Engineer: The target is phage regulatory protein CII (CP76), possibly just one domain of it: MIVVDLENQDRSGFVMNGNVINHALREMAKSPNGGYATSAAMLGLSLAALENRLYEVKGQQMSIEQAMLLQKMTERCDFAEAVAMQSGGVFVPLPELDAAALAGEDILLCFARAVEKLGTLSQQWQAVTDDGRVSREENAAIFRAAYASVREVLGIAVLTERVFGDFADGFEKSE

The starting design is a 71-residue minibinder: SKVEKVTNMYKEVKARIQDEIAKTQAKVDAVAAAGDDPESEFMYKFILSLLQILLAPLDRFYPLYRKKMAQ

Computed backbone of the complex, before any changes:
Amino acid sequence: MIVVDLENQDRSGFVMNGNVINHALREMAKSPNGGYATSAAMLGLSLAALENRLYEVKGQQMSIEQAMLLQKMTERCDFAEAVAMQSGGVFVPLPELDAAALAGEDILLCFARAVEKLGTLSQQWQAVTDDGRVSREENAAIFRAAYASVREVLGIAVLTERVFGDFADGFEKSE
Amino acid sequence: SKVEKVTNMYKEVKARIQDEIAKTQAKVDAVAAAGDDPESEFMYKFILSLLQILLAPLDRFYPLYRKKMAQ
Repeated sequence: MIVVDLENQDRSGFVMNGNVINHALREMAKSPNGGYATSAAMLGLSLAALENRLYEVKGQQMSIEQAMLLQKMTERCDFAEAVAMQSGGVFVPLPELDAAALAGEDILLCFARAVEKLGTLSQQWQAVTDDGRVSREENAAIFRAAYASVREVLGIAVLTERVFGDFADGFEKSE
Repeated sequence: SKVEKVTNMYKEVKARIQDEIAKTQAKVDAVAAAGDDPESEFMYKFILSLLQILLAPLDRFYPLYRKKMAQ
């Protein structure tokens, strides 16, 4: 029943997956001060060469290496997020693997965020279903709450594996 | 102190989880008693399960981290 309505998809509203990766690439390339011209320089391309790839002129496209470099240089993950979504999945940024960076406060904040998102999902579901009708805005709110809840819980599962899994820097070995 | 800060955060977070479990359990009970909305019953049970899953990892993380901070 939940309808995917991502506010940052293209303006058509009819294409859920077809332009998601291209949109992500264009948004990342626009993000530097100076826009596409700056991003072209970062990638070692002329402006025209970058635009040809972003709009797939004459079969040109961004290579995987160029998309990954653009993510690194802009400090964004839009390409990875778009690929995961188009593949029917969810991108979850992994926390730093350094055991010293896994402070207890950071872990406790992950739990606080998870319970907050699950509470929001519960409240949104109740509000939407109380009147028997679901507006487009209500459906989008439910989706955002569900997505946020899943991302937080998966993040905790990843952290739990990193801390208690068979890794060299688990908490049990730091004593 | 860092140990006091971590202990206070743990208590607060655990209380939030337990409160949300109680609220969600009440929603499950109300929907089940009415018996006319199986989609909501499923959704609240799903949320309840996710909330309950949080408690064991939280309780396991806290004493290990507290011990580390006391050093």

Where do they meet?

Analyst: Two binder helices lie along a largely hydrophobic target stretch from Gly104 to Gln126, with the second also reaching Thr160, Val163 and Phe164. In what follows, residues numbered up to 71 are the binder's, and higher ones the target's. The structures and binding effects, however believable, are computed rather than measured.

Engineer: Met43, on the binder's second helix, rests against the target's Trp125. Does Met43Phe enhance binding?

Analyst: No, predicted binding is unaltered. The ring keeps Trp125 and adds Leu121, so either hydrophobic side chain seems to serve. The starting design remains the incumbent, our best so far.

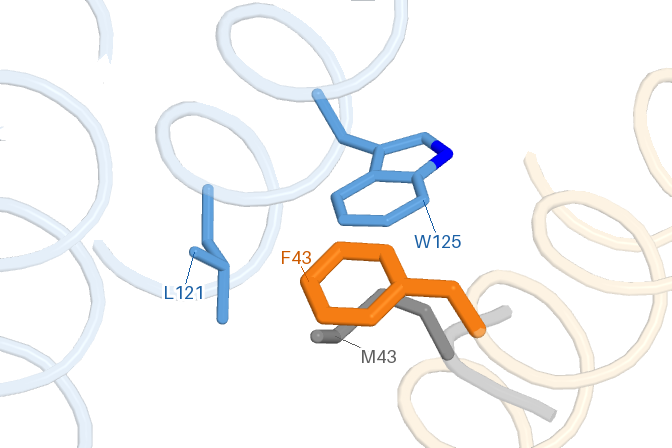
Met43Phe beside Leu121 and Trp125, with the old side chain gray, the new one orange and target residues blue. Here and below, any dashes link polar atoms that lie close in one sampled model; the text counts only contacts that most of the models share.

Engineer: Glu20, on the first helix, lies against Val115 and Gly119. Does Glu20His bind better?

Analyst: No, computed binding stays about the same. Histidine keeps Val115 but loses Gly119, suggesting that the negative charge is dispensable.

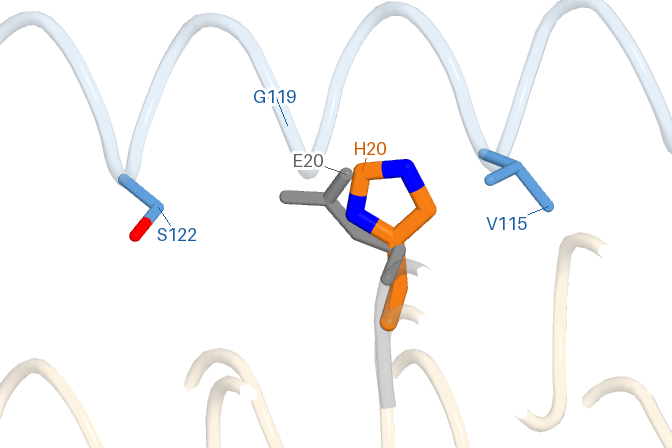
Glu20His near Val115, Gly119 and Ser122.

Engineer: Tyr10, on the first helix, only grazes Leu108. Is binding preserved in Tyr10Phe?

Analyst: Yes, it is predicted to be essentially preserved. Phenylalanine grazes Leu108 too, and the missing hydroxyl apparently contributed little.

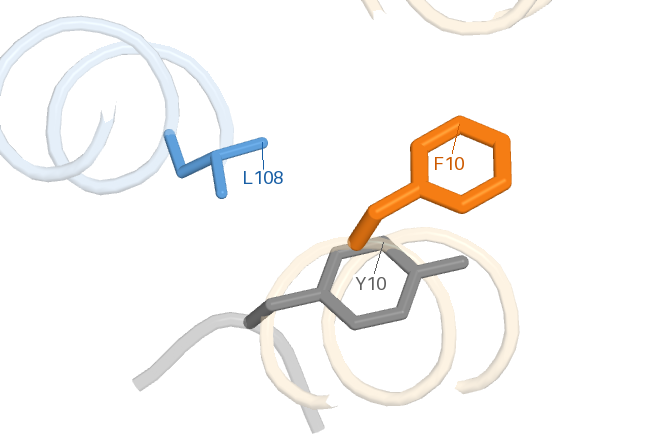
Tyr10Phe near Leu108.

Engineer: Glu20Tyr/Leu58Gly alters the contact with Val115 and Gly119, plus a second-helix leucine touching Phe111. Is it affinity-enhancing, reducing or neutral?

Analyst: Strongly affinity-reducing, by prediction, with no reliable pose to inspect. Glycine removes a hydrophobic side chain and tends to weaken helices, while tyrosine may crowd the target. Either could be responsible.

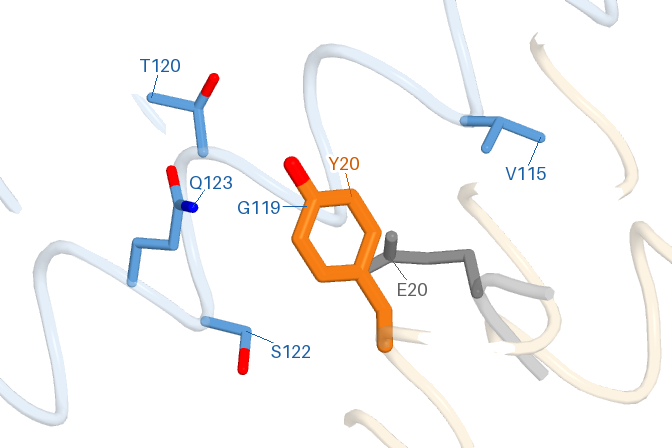
Glu20Tyr near Val115, Gly119, Ser122 and Gln123.

Engineer: On the second helix, Leu50 meets Leu118 and Leu58 meets Phe111. Where does Leu50Ile/Leu58Ile land relative to the incumbent?

Analyst: Below it in predicted binding, and its placement is uncertain. Isoleucine is just as greasy but branches next to the backbone, which may fit poorly at one or both positions.

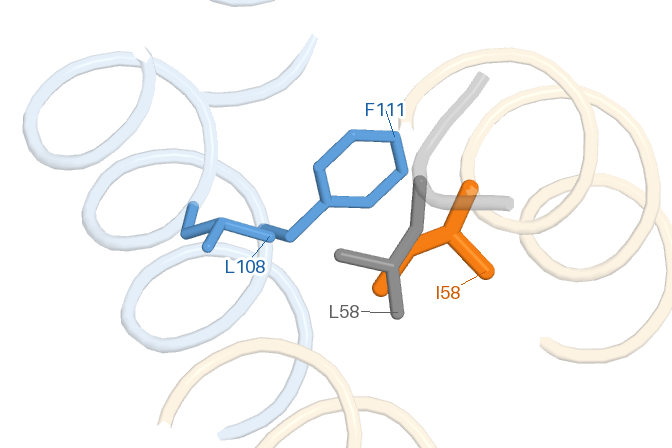
Leu58Ile near Leu108 and Phe111.

Engineer: Val13, on the first helix, touches Phe111, and Glu20 still meets Val115 and Gly119. Is Val13Trp/Glu20Asn worse at binding than the incumbent?

Analyst: Yes, it is modelled as far worse, without a trustworthy pose. Tryptophan may be too large for valine's space, though asparagine's effect cannot be separated out.

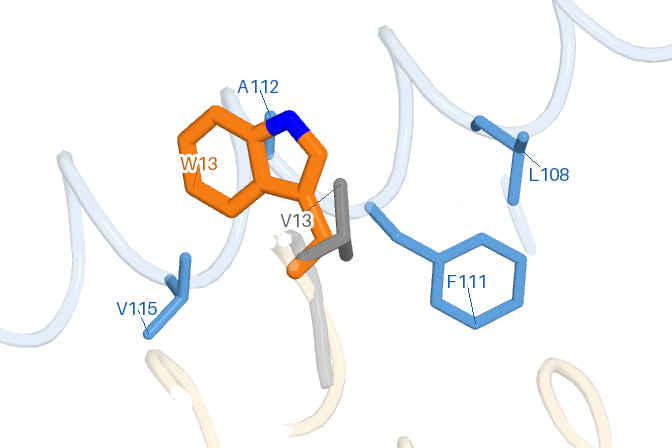
Val13Trp overlaid on the incumbent's pose, near Leu108, Phe111, Ala112 and Val115.

Engineer: On the first helix, Lys11 has no lasting target contact, and Arg16 just brushes Ala112 and Val115. Does Lys11Asn/Arg16Met enhance binding?

Analyst: Yes, predicted binding improves, making this the incumbent. Met16 settles against Ala112, while Asn11 stays clear of the target. An uncharged, flexible chain plausibly suits that nonpolar patch, but neither change is tested alone.

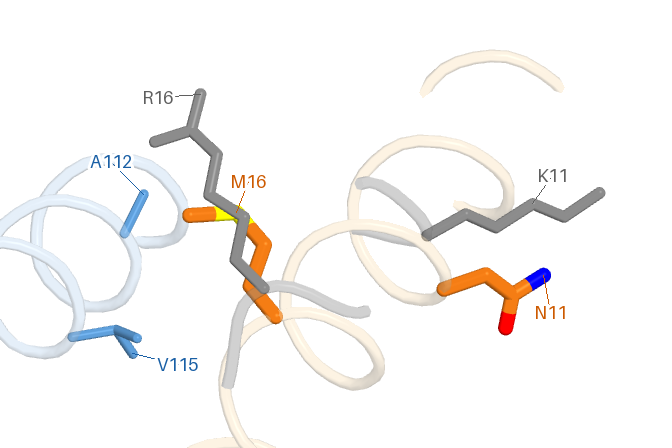
Lys11Asn/Arg16Met, with the target's Ala112 and Val115.

Engineer: Met43Pro/Leu58Met replaces second-helix residues touching Trp125 and Phe111, respectively. Does it bind better?

Analyst: No, it is expected to bind much worse, and no dependable pose emerges. Proline lacks the backbone hydrogen a helix needs, making it the likelier culprit, though Met58 may contribute.

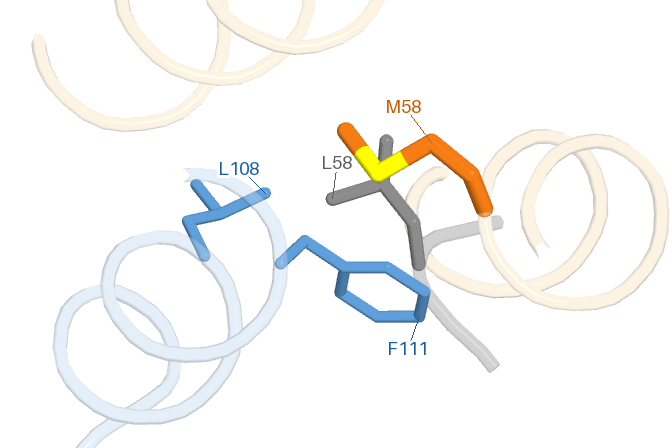
Leu58Met near Leu108 and Phe111.

Engineer: Leu54, on the second helix, sits against Phe111 and Ala114, and Leu58 shares Phe111. Is binding preserved in Leu54Val/Leu58Phe?

Analyst: Yes, essentially preserved in the prediction, so the incumbent stays. Val54 keeps both partners, and Phe58 adds Leu108 to Phe111. Shrinking one hydrophobic residue may offset enlarging its neighbour a turn away.

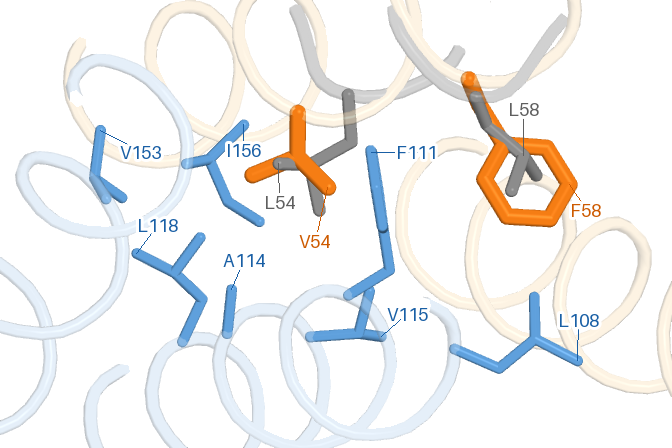
Leu54Val/Leu58Phe near Leu108, Phe111, Ala114 and Val115.

Engineer: Also on that helix, Ile47 touches Leu118, Leu121 and Ser122, while Phe61 nestles among Ile107, Phe111, Thr160, Val163 and Phe164. How would you categorise Ile47Leu/Phe61Leu?

Analyst: As affinity-reducing, by computation. Leu47 loses Leu118, Leu61 retains only Phe111 and Phe164, and the binder's Ser40 loses its hydrogen bond to Trp125. Despite small gains elsewhere, the packing looks thinner, perhaps because leucine cannot reach as far as the ring.

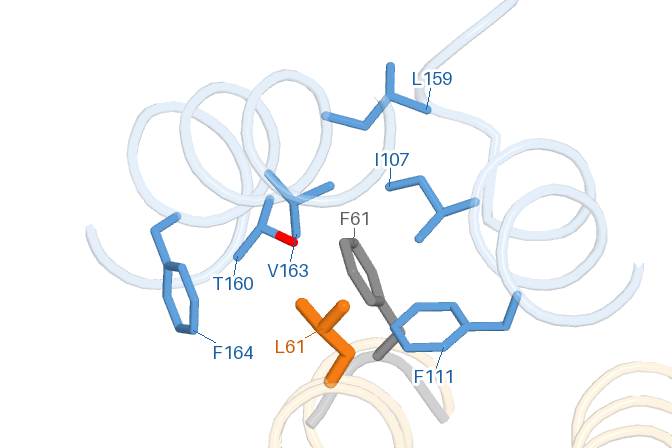
Phe61Leu near Ile107, Phe111, Thr160, Val163 and Phe164.

Engineer: Val6, on the first helix, hardly reaches Leu108, whereas Leu54 presses on Phe111 and Ala114. Where does Val6Ile/Leu54Phe land?

Analyst: Far below the incumbent in predicted binding, with no convincing pose. Position 54 accepts valine in another pairing, so a ring may overfill it, although Ile6 isn't cleared.

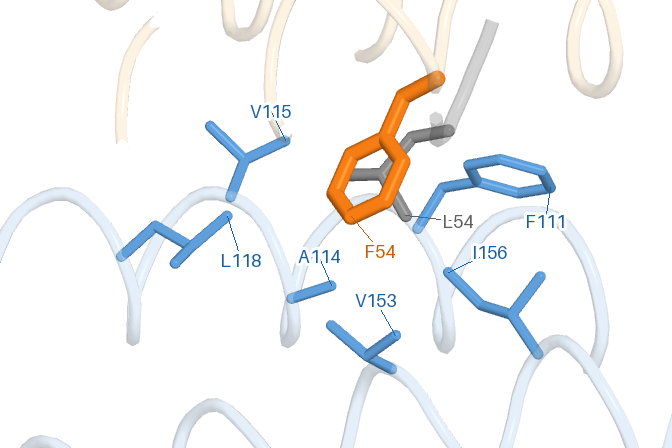
Leu54Phe near Phe111, Ala114, Val115 and Leu118.

Engineer: Met16 rests on Ala112, and Phe61 occupies the patch from Ile107 and Phe111 across to Phe164. Is Met16Trp/Phe61Met worse than the incumbent?

Analyst: No, their computed binding is comparable, and neither change is kept. Trp16 spreads over Ala112, Val115 and Glu116. Met61 gives up Ile107 and Val163, keeps Phe111, Thr160 and Phe164, and adds Leu159. Methionine may substitute adequately, or tryptophan may mask a loss.

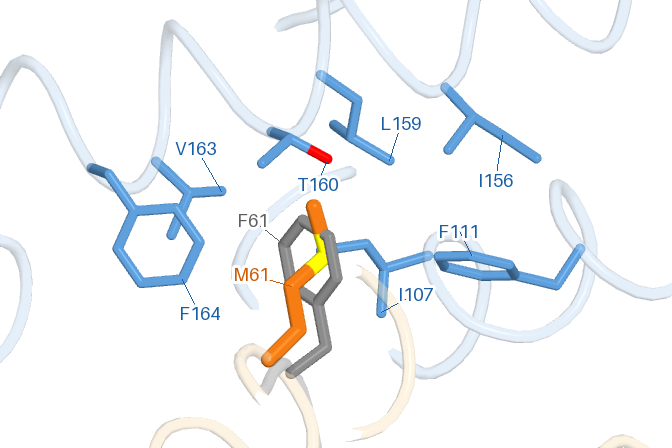
Phe61Met near Ile107, Phe111, Leu159, Thr160 and Phe164.

Engineer: Ile53, on the second helix, makes no steady contact with the target. Does Ile53Glu enhance binding?

Analyst: Yes, it enhances predicted binding and joins the incumbent. Glu53 has no steady contact either, though the binder's Leu50 now reaches Val153. The contacts don't really explain the gain; glutamate may simply suit an exposed helical position.

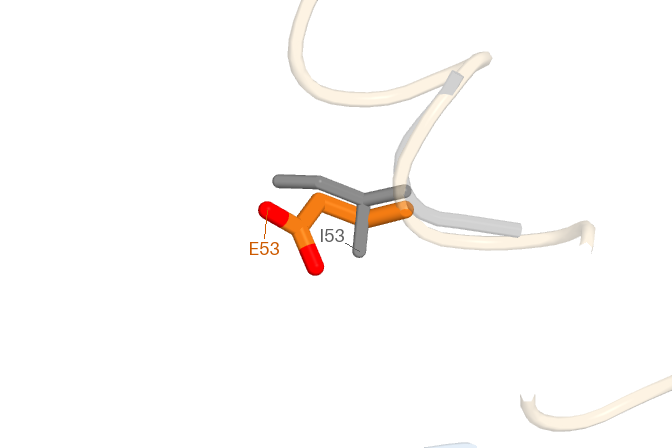
Ile53Glu, with no target residue close enough to draw.

Engineer: On the second helix, Leu51 touches Val115 and Leu118, and Leu54 touches Phe111 and Ala114. Does Leu51Trp/Leu54Lys bind better?

Analyst: No, modelled binding falls sharply, and the pose is unresolved. Lysine would bring a charge into a nonpolar area, and tryptophan would add considerable bulk. Both are plausible causes.

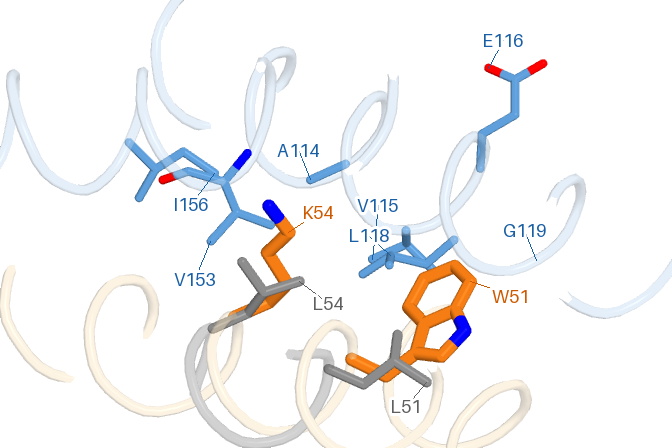
Leu51Trp/Leu54Lys overlaid on the incumbent's pose, near Ala114, Val115, Leu118 and Val153.

Engineer: The second helix contains Pro57, against Phe111, and Pro63, without a regular target partner. Is binding preserved in Pro57Asp/Pro63Ala?

Analyst: Preserved and improved, according to the prediction, so both changes enter the incumbent. Asp57 still touches Phe111, and Ala63 stays off the target. Packing shifts elsewhere: Phe46 gains Ala146, Val13 gains Ala112 and Leu50 trades Val153 for Val150, while Ile47 loses Leu118 and Leu51 loses Val115. Removing prolines may let the helix seat better, but the credit cannot be divided.

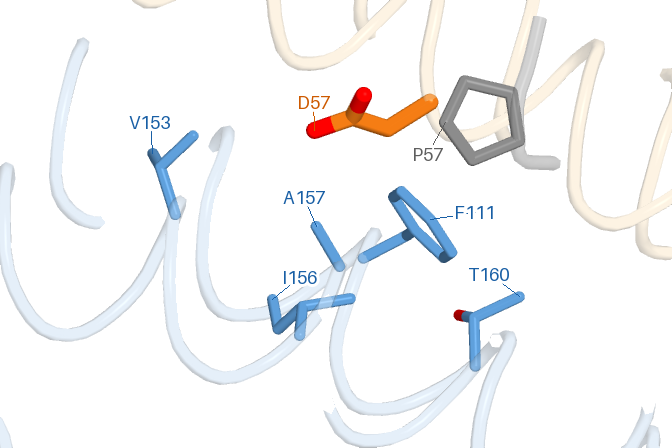
Pro57Asp near Phe111, Val153, Ile156, Ala157 and Thr160.

Engineer: Leu51 now touches Leu118, and Leu54 lies among Phe111, Ala114, Val115 and Val153. Which category fits Leu51Glu/Leu54Lys?

Analyst: Heavily affinity-reducing, as predicted, with no credible pose. Burying charges on this hydrophobic surface is probably costly, even if they could pair with each other. Both mutants containing Lys54 fare badly, but each also changes Leu51.

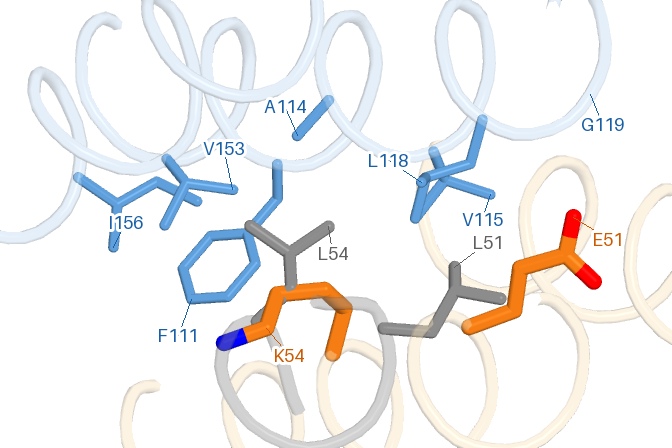
Leu51Glu/Leu54Lys near Phe111, Ala114, Val115, Leu118 and Val153.

Engineer: At opposite ends of the second helix, Glu39 leans on Trp125 and Lys68 on Phe164. Where does Glu39Ile/Lys68Ser land?

Analyst: Far below the incumbent in computed binding. Ile39 keeps Trp125, but Ser68 leaves Phe164 and only skims Phe171. The binder's Lys2 gains a salt bridge to Glu105 and Tyr10 meets Leu108, yet Phe46 loses Ala146 and Val150, and Leu50 loses Val150. That suggests the helix shifts, through either change or both.

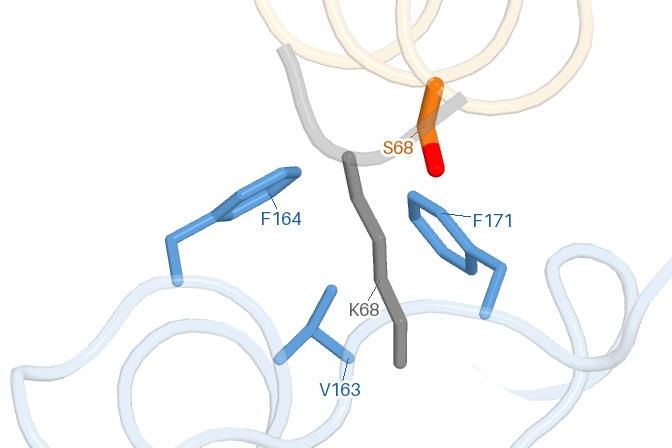
Lys68Ser near Val163, Phe164 and Phe171.

Engineer: Which design is best overall?

Analyst: The one carrying Lys11Asn/Arg16Met/Ile53Glu/Pro57Asp/Pro63Ala. It is predicted to bind far better than the start, with a confidently modelled interface: SKVEKVTNMYNEVKAMIQDEIAKTQAKVDAVAAAGDDPESEFMYKFILSLLQELLADLDRFYALYRKKMAQ

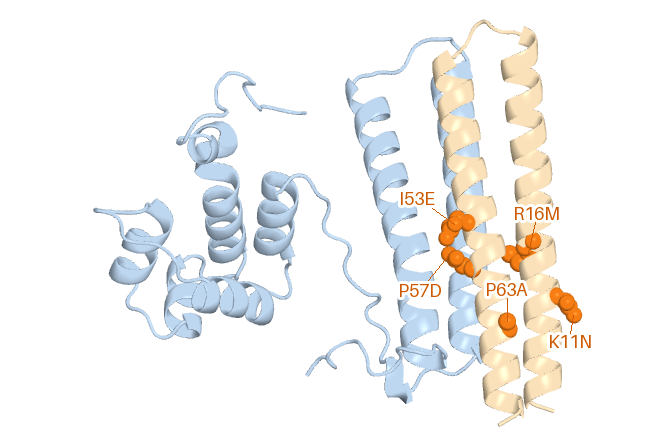
The final complex, with the target pale blue, the binder pale orange and side chains differing from the start as orange spheres.

Engineer: So what does this target want from a binder?

Analyst: The predictions favor hydrophobic side chains of the right size along the interface's centre. On the second helix, Leu54 and Leu58 meet Phe111, Leu50 and Leu51 cover Leu118, Ile47 meets Leu121, and Phe46 reaches Ala146 and Val150. Position 61 seems to want a far-reaching nonpolar residue, phenylalanine or perhaps methionine, and position 43 accepts either against Trp125. On the first helix, Met9, Val13, Met16 and Ile17 cover the stretch from Leu108 to Val115.

Polar residues belong around that core. In the final model, Lys27 hydrogen-bonds to Ser122 and Gln126, Ser40 hydrogen-bonds to Trp125, and Arg60 forms a salt bridge with Glu161. Glutamate is favored over isoleucine at 53, where it ends up touching Val153, and Glu39 and Lys68 are best kept.

The predictions argue against charges at 51 and 54, large rings at 13, 51 and 54, and proline or glycine within the second helix. Most of those warnings come from paired changes, so they are inferences about the individual positions.